Substitutions in a minibinder against a BlaI/MecI/CopY family regulator

The target is a BlaI/MecI/CopY family transcriptional regulator from Bacteroidota: MKPTESELEILQVLWANGPSTVRQVNEQLSQAKEVGYTTTLKLMQIMHEKGLLSRTEEGRYHIYQALIGEAETQQHLLDRFVDTAFRGSAMKLVMQALGNSKATPQELAALQRLIDNLNPENN

The starting binder has 85 residues: HKLSPALRIELLERLLAILKEYSKGDPDFERDVNQLQEWFDEFLAEGGADNDQAFEGLVQMIIAVAAEHNDAAYDKVKALVAAYQ

Computed backbone of the complex, before any changes:
Amino acid sequence: MKPTESELEILQVLWANGPSTVRQVNEQLSQAKEVGYTTTLKLMQIMHEKGLLSRTEEGRYHIYQALIGEAETQQHLLDRFVDTAFRGSAMKLVMQALGNSKATPQELAALQRLIDNLNPENN
Amino acid sequence: HKLSPALRIELLERLLAILKEYSKGDPDFERDVNQLQEWFDEFLAEGGADNDQAFEGLVQMIIAVAAEHNDAAYDKVKALVAAYQ
């Protein structure tokens, strides 16, 4: 379920642009770096085989769409990072980030509200 | 129902031969066909003819490359695939 860096780049294009052909994805990726058409083709086909993308036929081209959502994917990546770097402790991650960041008062107030909403006593 | 491994290899060889013929004089198409040939060589080395997903995937990549570059090549590869079904 964890996409590679290259797979995430393709997902980001599909989340932003919606259903797309390989050529459309490749053109977008090629704006940032040199990427061959067949490289993008093979990766998108592998991603379809892995269940990350759906594929439909429109004329002579396949149209690909992301099957996993952006927020869901971000949550999985975060959970994995917490598990590997912080031994499954989201609290340790939050404490580390807060200890090293220069959050604004507005950001701190928003974080406090989020913490309050997660508190079982408030449910 | 499924093509034998020998027929899968035969189909792929014929599909690539079509693309090689239509790619003559088109450097972008030739580059992509050369990549497909490399993937076919890897397919053979890994026993891909016994792997349904690997076989179907390579067929689909050949069709996609044809569609990207040349309408006549696309029509021929689609017809050949249909003839083996």

The target site is mostly helical, running from Tyr37 and Thr38 past Leu41 and Lys42 to Gln45, Ile46 and Glu49, and also takes in Arg23, Arg60 and Tyr61. Each variant is built on the template, meaning the best design so far. All structures and binding effects here are computed, not measured.

The binder's Glu42, in helix 2, only grazes the target's Lys42. Which direction does predicted affinity move with glutamine in place of Glu42? Nowhere; it stays about level, and the template is unchanged. Gln42 makes no lasting contact, and there was probably little to lose.

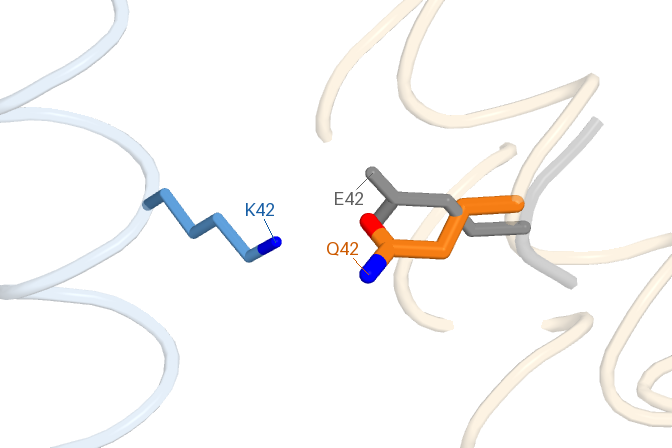
Glutamine in place of Glu42 near target Lys42, with the old side chain gray, the new one orange and target residues blue. These views use one predicted model apiece and draw its polar contacts as dashes; only those that persist from model to model count as bonds in the text.

In binder helix 3, Glu68 forms a salt bridge with the target's Arg23 and rests against its Tyr37. Does leucine in place of Glu68 help or hurt? It is predicted to hurt badly. The variant cannot be placed reliably on the target, so its contacts are unknown, but losing the charge pair is a plausible cause.

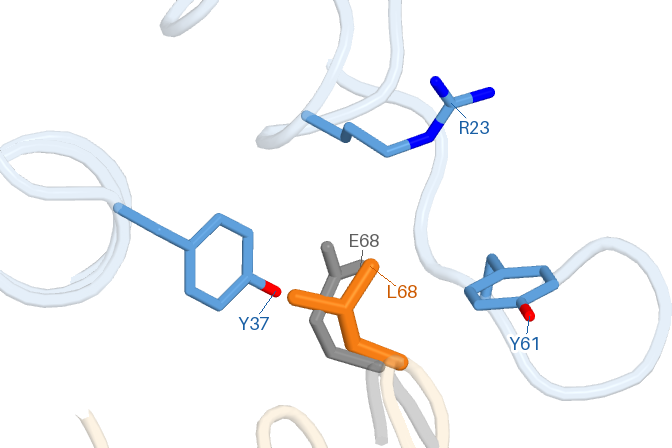
Leucine in place of Glu68, with target Arg23, Tyr37 and Tyr61.

Ala64, in binder helix 3, sits against the target's Leu41. Would leucine in place of Ala64 hurt how this binder sticks? Yes, it is predicted to hurt severely. Again no trustworthy bound arrangement emerges. The helices may lie too close here to admit a larger side chain.

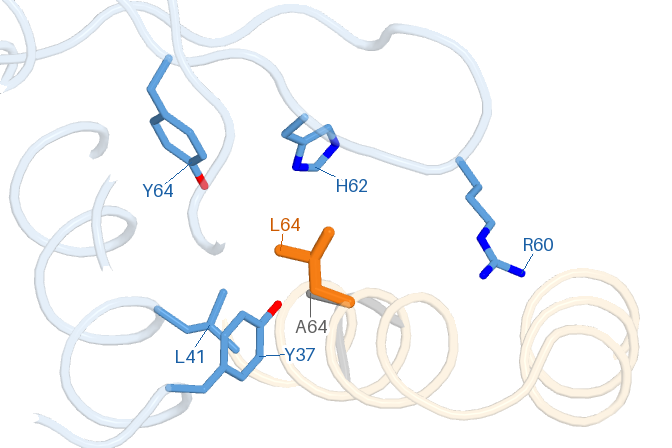
Leucine in place of Ala64, laid onto the template's pose, with target Tyr37, Leu41, Arg60, His62 and Tyr64.

Gly57, in binder helix 3, makes a backbone hydrogen bond to the target's Gln45. Is arginine in place of Gly57 an upgrade or a downgrade for binding? A predicted upgrade, and this variant becomes the template. Arg57 lies along the target's Gln45 and Ile46 and forms a salt bridge with its Glu49. The long side chain likely helps both by covering surface and by reaching an opposite charge.

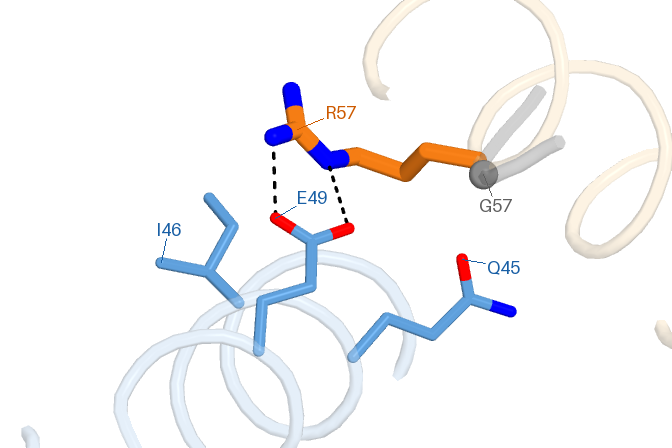
Arginine in place of Gly57, with target Gln45, Ile46 and Glu49.

Met61, in binder helix 3, contacts the target's Leu41 and Lys42. Which way does modelled affinity move with serine in place of Met61? It stays roughly put, and the template keeps methionine. Ser61 only brushes the target's Leu41 and Gln45, which suggests that the methionine's packing adds little.

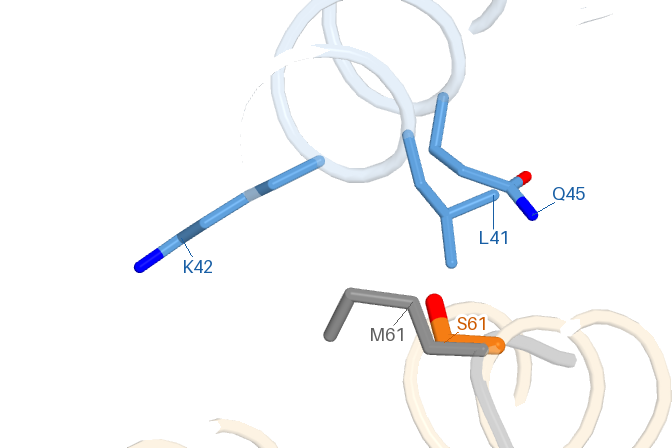
Serine in place of Met61, with target Leu41, Lys42 and Gln45.

In binder helix 2, Asp32 touches the target's Thr38, and Trp39 touches its Thr38 and Lys42. Does glutamate in place of Asp32, together with tyrosine in place of Trp39, help or hurt? The pair helps predicted binding, and both enter the template. Glu32 hydrogen-bonds to the backbone of the target's Tyr37 and Thr38 and to the Thr38 side chain, and leans on Tyr37. Tyr39 keeps the tryptophan's partners.

Elsewhere, the binder's Leu36 now meets target Thr38, its Val65 meets target Tyr37, and its Glu42 forms a salt bridge with target Lys42. The longer acid may better reach the start of the target helix, where free backbone NH groups welcome negative charge, but neither substitution can be credited alone.

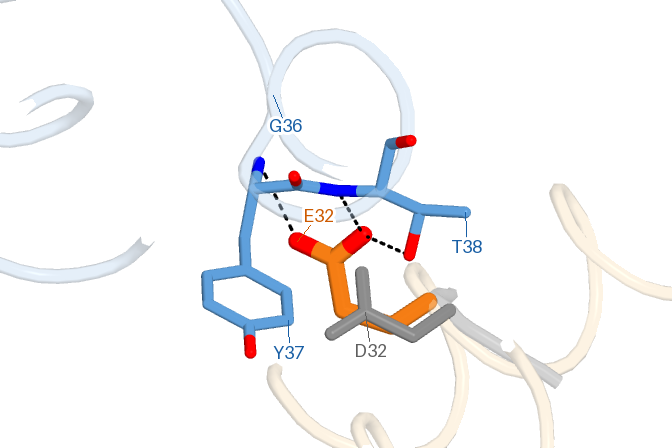
Glutamate in place of Asp32, with target Gly36, Tyr37 and Thr38.

Now that the binder's Glu42 pairs with the target's Lys42, would glutamine in place of Glu42 hurt binding? No, the prediction shows no real effect, and glutamate stays. Gln42 hardly reaches the lysine, so this salt bridge seems dispensable, perhaps because water competes for both charges.

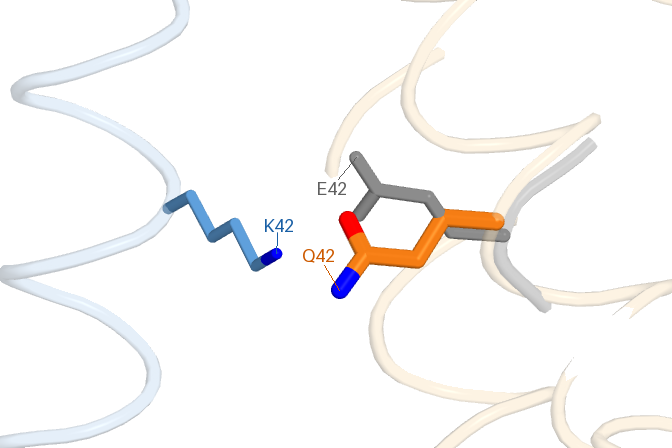
Glutamine in place of Glu42, with target Lys42.

The binder's Arg57 covers the target's Gln45 and Ile46 and pairs with its Glu49, while binder Glu68 pairs with target Arg23 and touches Tyr37. Is leucine in place of Arg57, plus methionine in place of Glu68, an upgrade or a downgrade? A large downgrade in predicted binding. Leu57 reaches only Gln45, Met68 still lies against Arg23 and Tyr37, and binder Glu32 loses its bond to the Tyr37 backbone. Removing two salt bridges is the likely cause, though the cost cannot be divided between the substitutions.

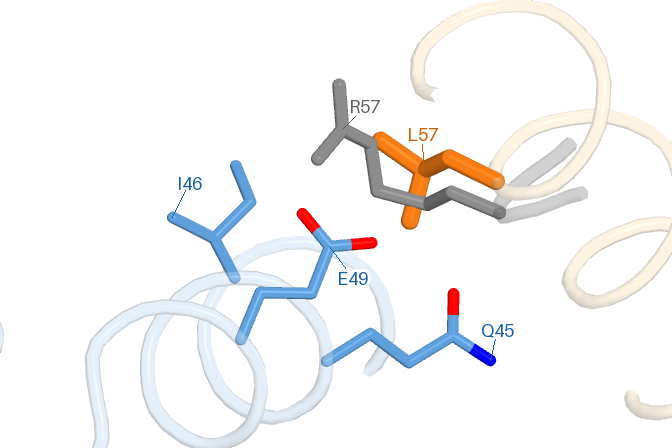
Leucine in place of Arg57, with target Gln45, Ile46 and Glu49.

The binder's Glu32 hydrogen-bonds to the target's Tyr37 and Thr38. Which direction does computed affinity move with glutamine in place of Glu32? Downward. Gln32 keeps the bonds to Thr38 but loses both the bond and the packing with Tyr37. The two side chains are similar in size, so the carboxylate's charge and second accepting oxygen probably matter.

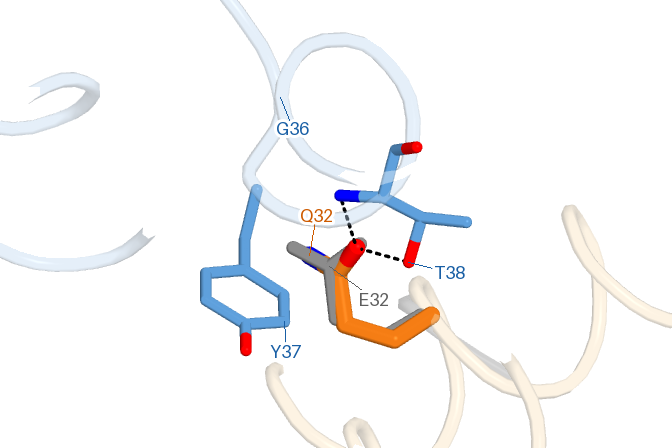
Glutamine in place of Glu32, with target Gly36, Tyr37 and Thr38.

The template's Glu68 still bridges to the target's Arg23, alongside Tyr37. Does histidine in place of Glu68 help or hurt? It hurts, by prediction. His68 touches both residues and hydrogen-bonds to Arg23, but a largely neutral ring seems a poor replacement for a negative charge.

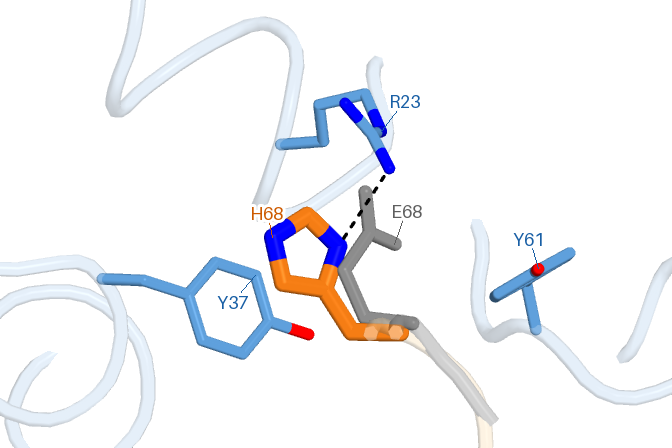
Histidine in place of Glu68, with target Arg23, Tyr37 and Tyr61.

Tyr74, in binder helix 4, lies against Arg60 in a target loop. Would leucine in place of Tyr74 weaken the binder's hold? Yes, it is expected to. Leu74 scarcely meets Arg60, and binder Glu32 trades its hydrogen bonds to target Tyr37 and Thr38 for a salt bridge with Arg23. A broad ring probably suits arginine better; the contacts do not explain why Glu32 shifts.

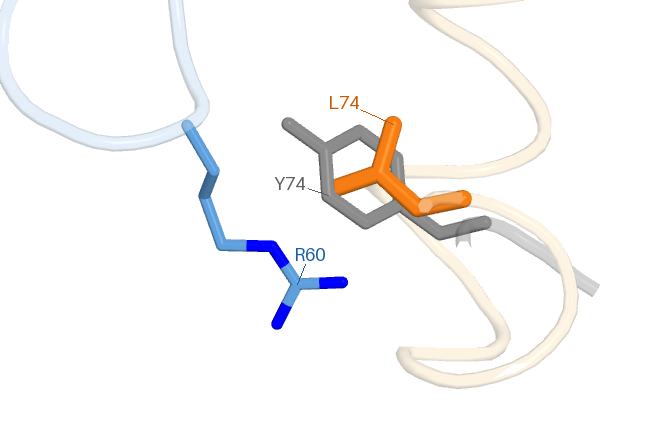
Leucine in place of Tyr74, with target Arg60.

Val65, in binder helix 3, presses against the target's Tyr37. For binding, is glutamine in place of Val65 an upgrade or a downgrade? A steep downgrade, as modelled. Gln65 keeps that contact and even adds a hydrogen bond to target Thr38, so the contacts do not account for the result. One possibility is the cost of burying a polar amide.

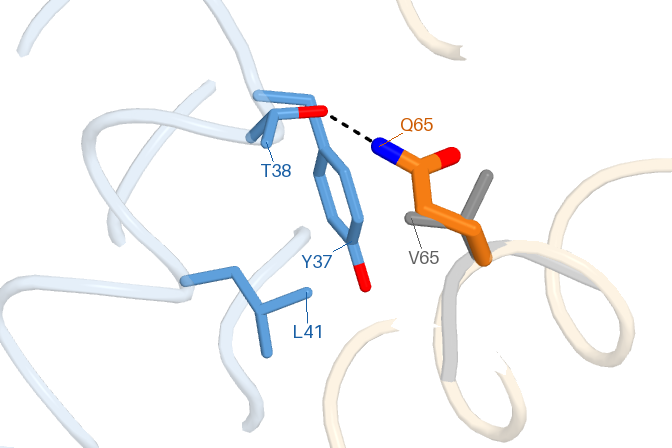
Glutamine in place of Val65, with target Tyr37, Thr38 and Leu41.

Leu36, in binder helix 2, rests on the target's Thr38. Where does predicted affinity go with glutamine in place of Leu36? Sharply downward. Gln36 only skims Thr38, binder Glu32 loses both bonds to the target backbone, and binder Val65 leaves target Tyr37. The nonpolar leucine seems to support this whole cluster.

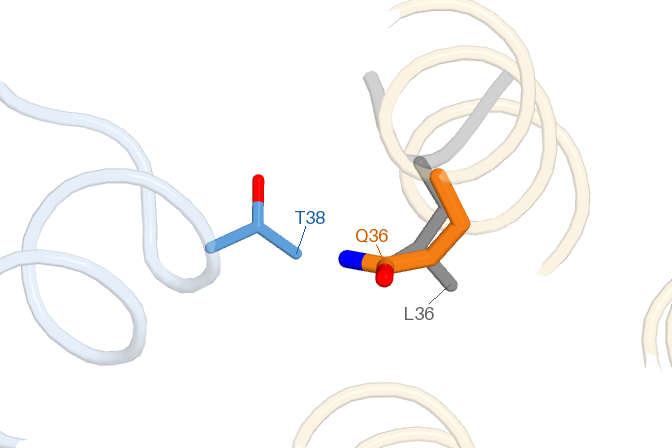
Glutamine in place of Leu36, with target Thr38.

The binder's Glu68 lies against the target's Tyr37 and pairs with its Arg23. Does tyrosine in place of Glu68 help or hurt? It hurts modelled binding. Tyr68 contacts both residues without a salt bridge, suggesting again that packing cannot make up for the charge.

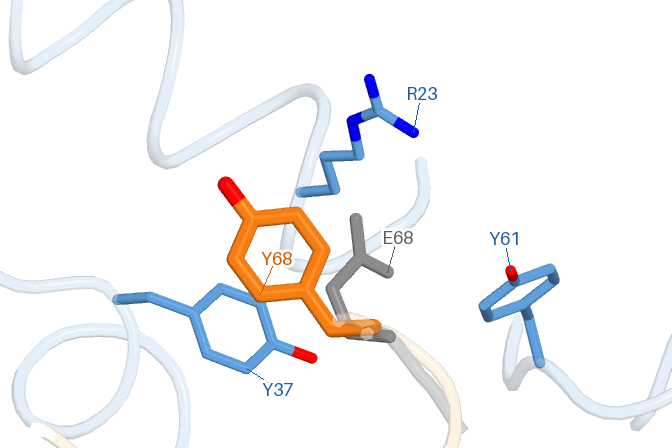
Tyrosine in place of Glu68, with target Arg23, Tyr37 and Tyr61.

His69, in binder helix 3, makes only glancing contact with the target's Tyr37. Would tyrosine in place of His69 hurt how the binder sticks? No, it is actually predicted to help, and Tyr69 joins the template. It settles against Tyr37, probably because the larger ring spans a gap that histidine leaves open.

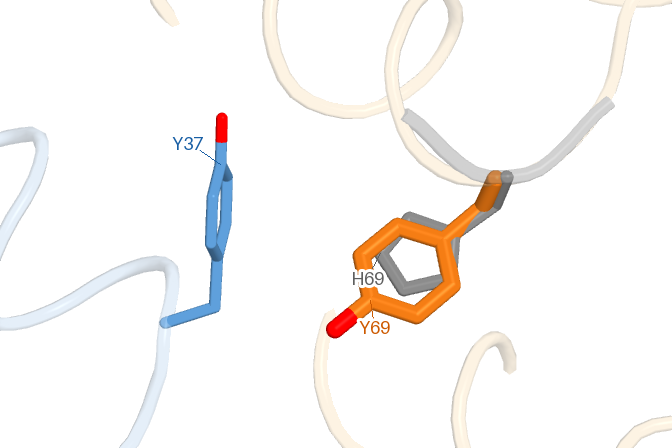
Tyrosine in place of His69, with target Tyr37.

With the binder's Tyr69 against the target's Tyr37, is aspartate in place of Tyr69 an upgrade or a downgrade? A predicted downgrade, so tyrosine stays. Asp69 finds no stable partner. Binder Glu32 loses its hydrogen bonds to target Tyr37 and Thr38 and instead rests on Thr38, while binder Glu68 gains contact with target Tyr61. The short acid likely cannot supply the ring's packing and may repel nearby glutamates.

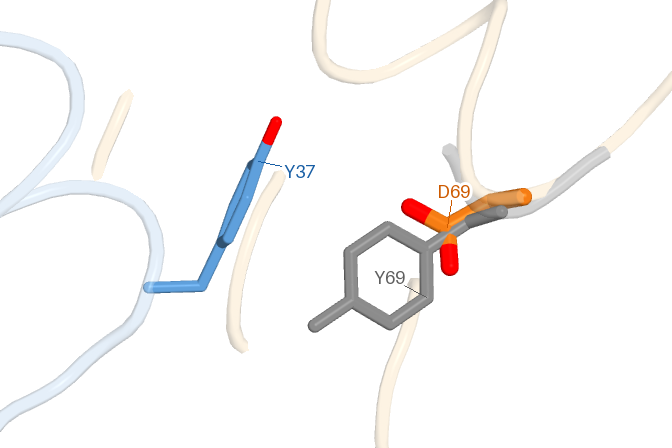
Aspartate in place of Tyr69, with target Tyr37.

The best design carries Glu32, Tyr39, Arg57 and Tyr69, has a confidently modelled interface, and is predicted to bind far better than the start: HKLSPALRIELLERLLAILKEYSKGDPDFEREVNQLQEYFDEFLAEGGADNDQAFERLVQMIIAVAAEYNDAAYDKVKALVAAYQ

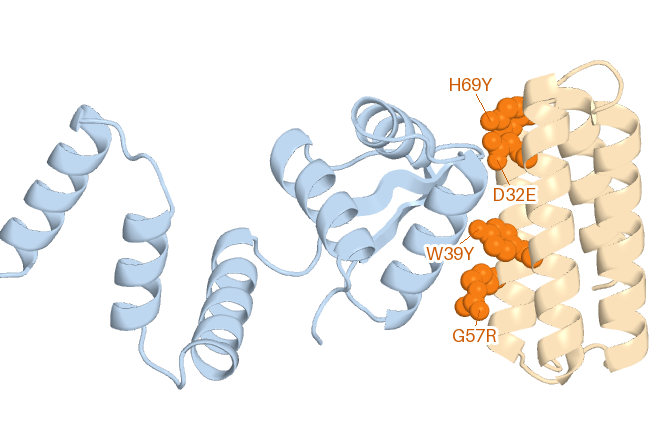
The final complex, with the target pale blue, the binder pale orange and side chains that differ from the start as orange spheres.

The predictions favor a binder that surrounds the target's Tyr37 and Thr38, using glutamate at binder position 32, nonpolar side chains at 36 and 65, and tyrosine at 69. Tyrosine at 39 fits, though it is never tested alone. They also favor arginine at 57 facing target Glu49, glutamate at 68 facing target Arg23, a small residue at 64 against target Leu41, and an aromatic ring at 74 against target Arg60. Binder positions 42 and 61 tolerate the substitutions tried. The changes to avoid, by these predictions, are bulk at 64, polar amides at 36 or 65, loss of negative charge at 32 or 68, and loss of the rings at 69 or 74.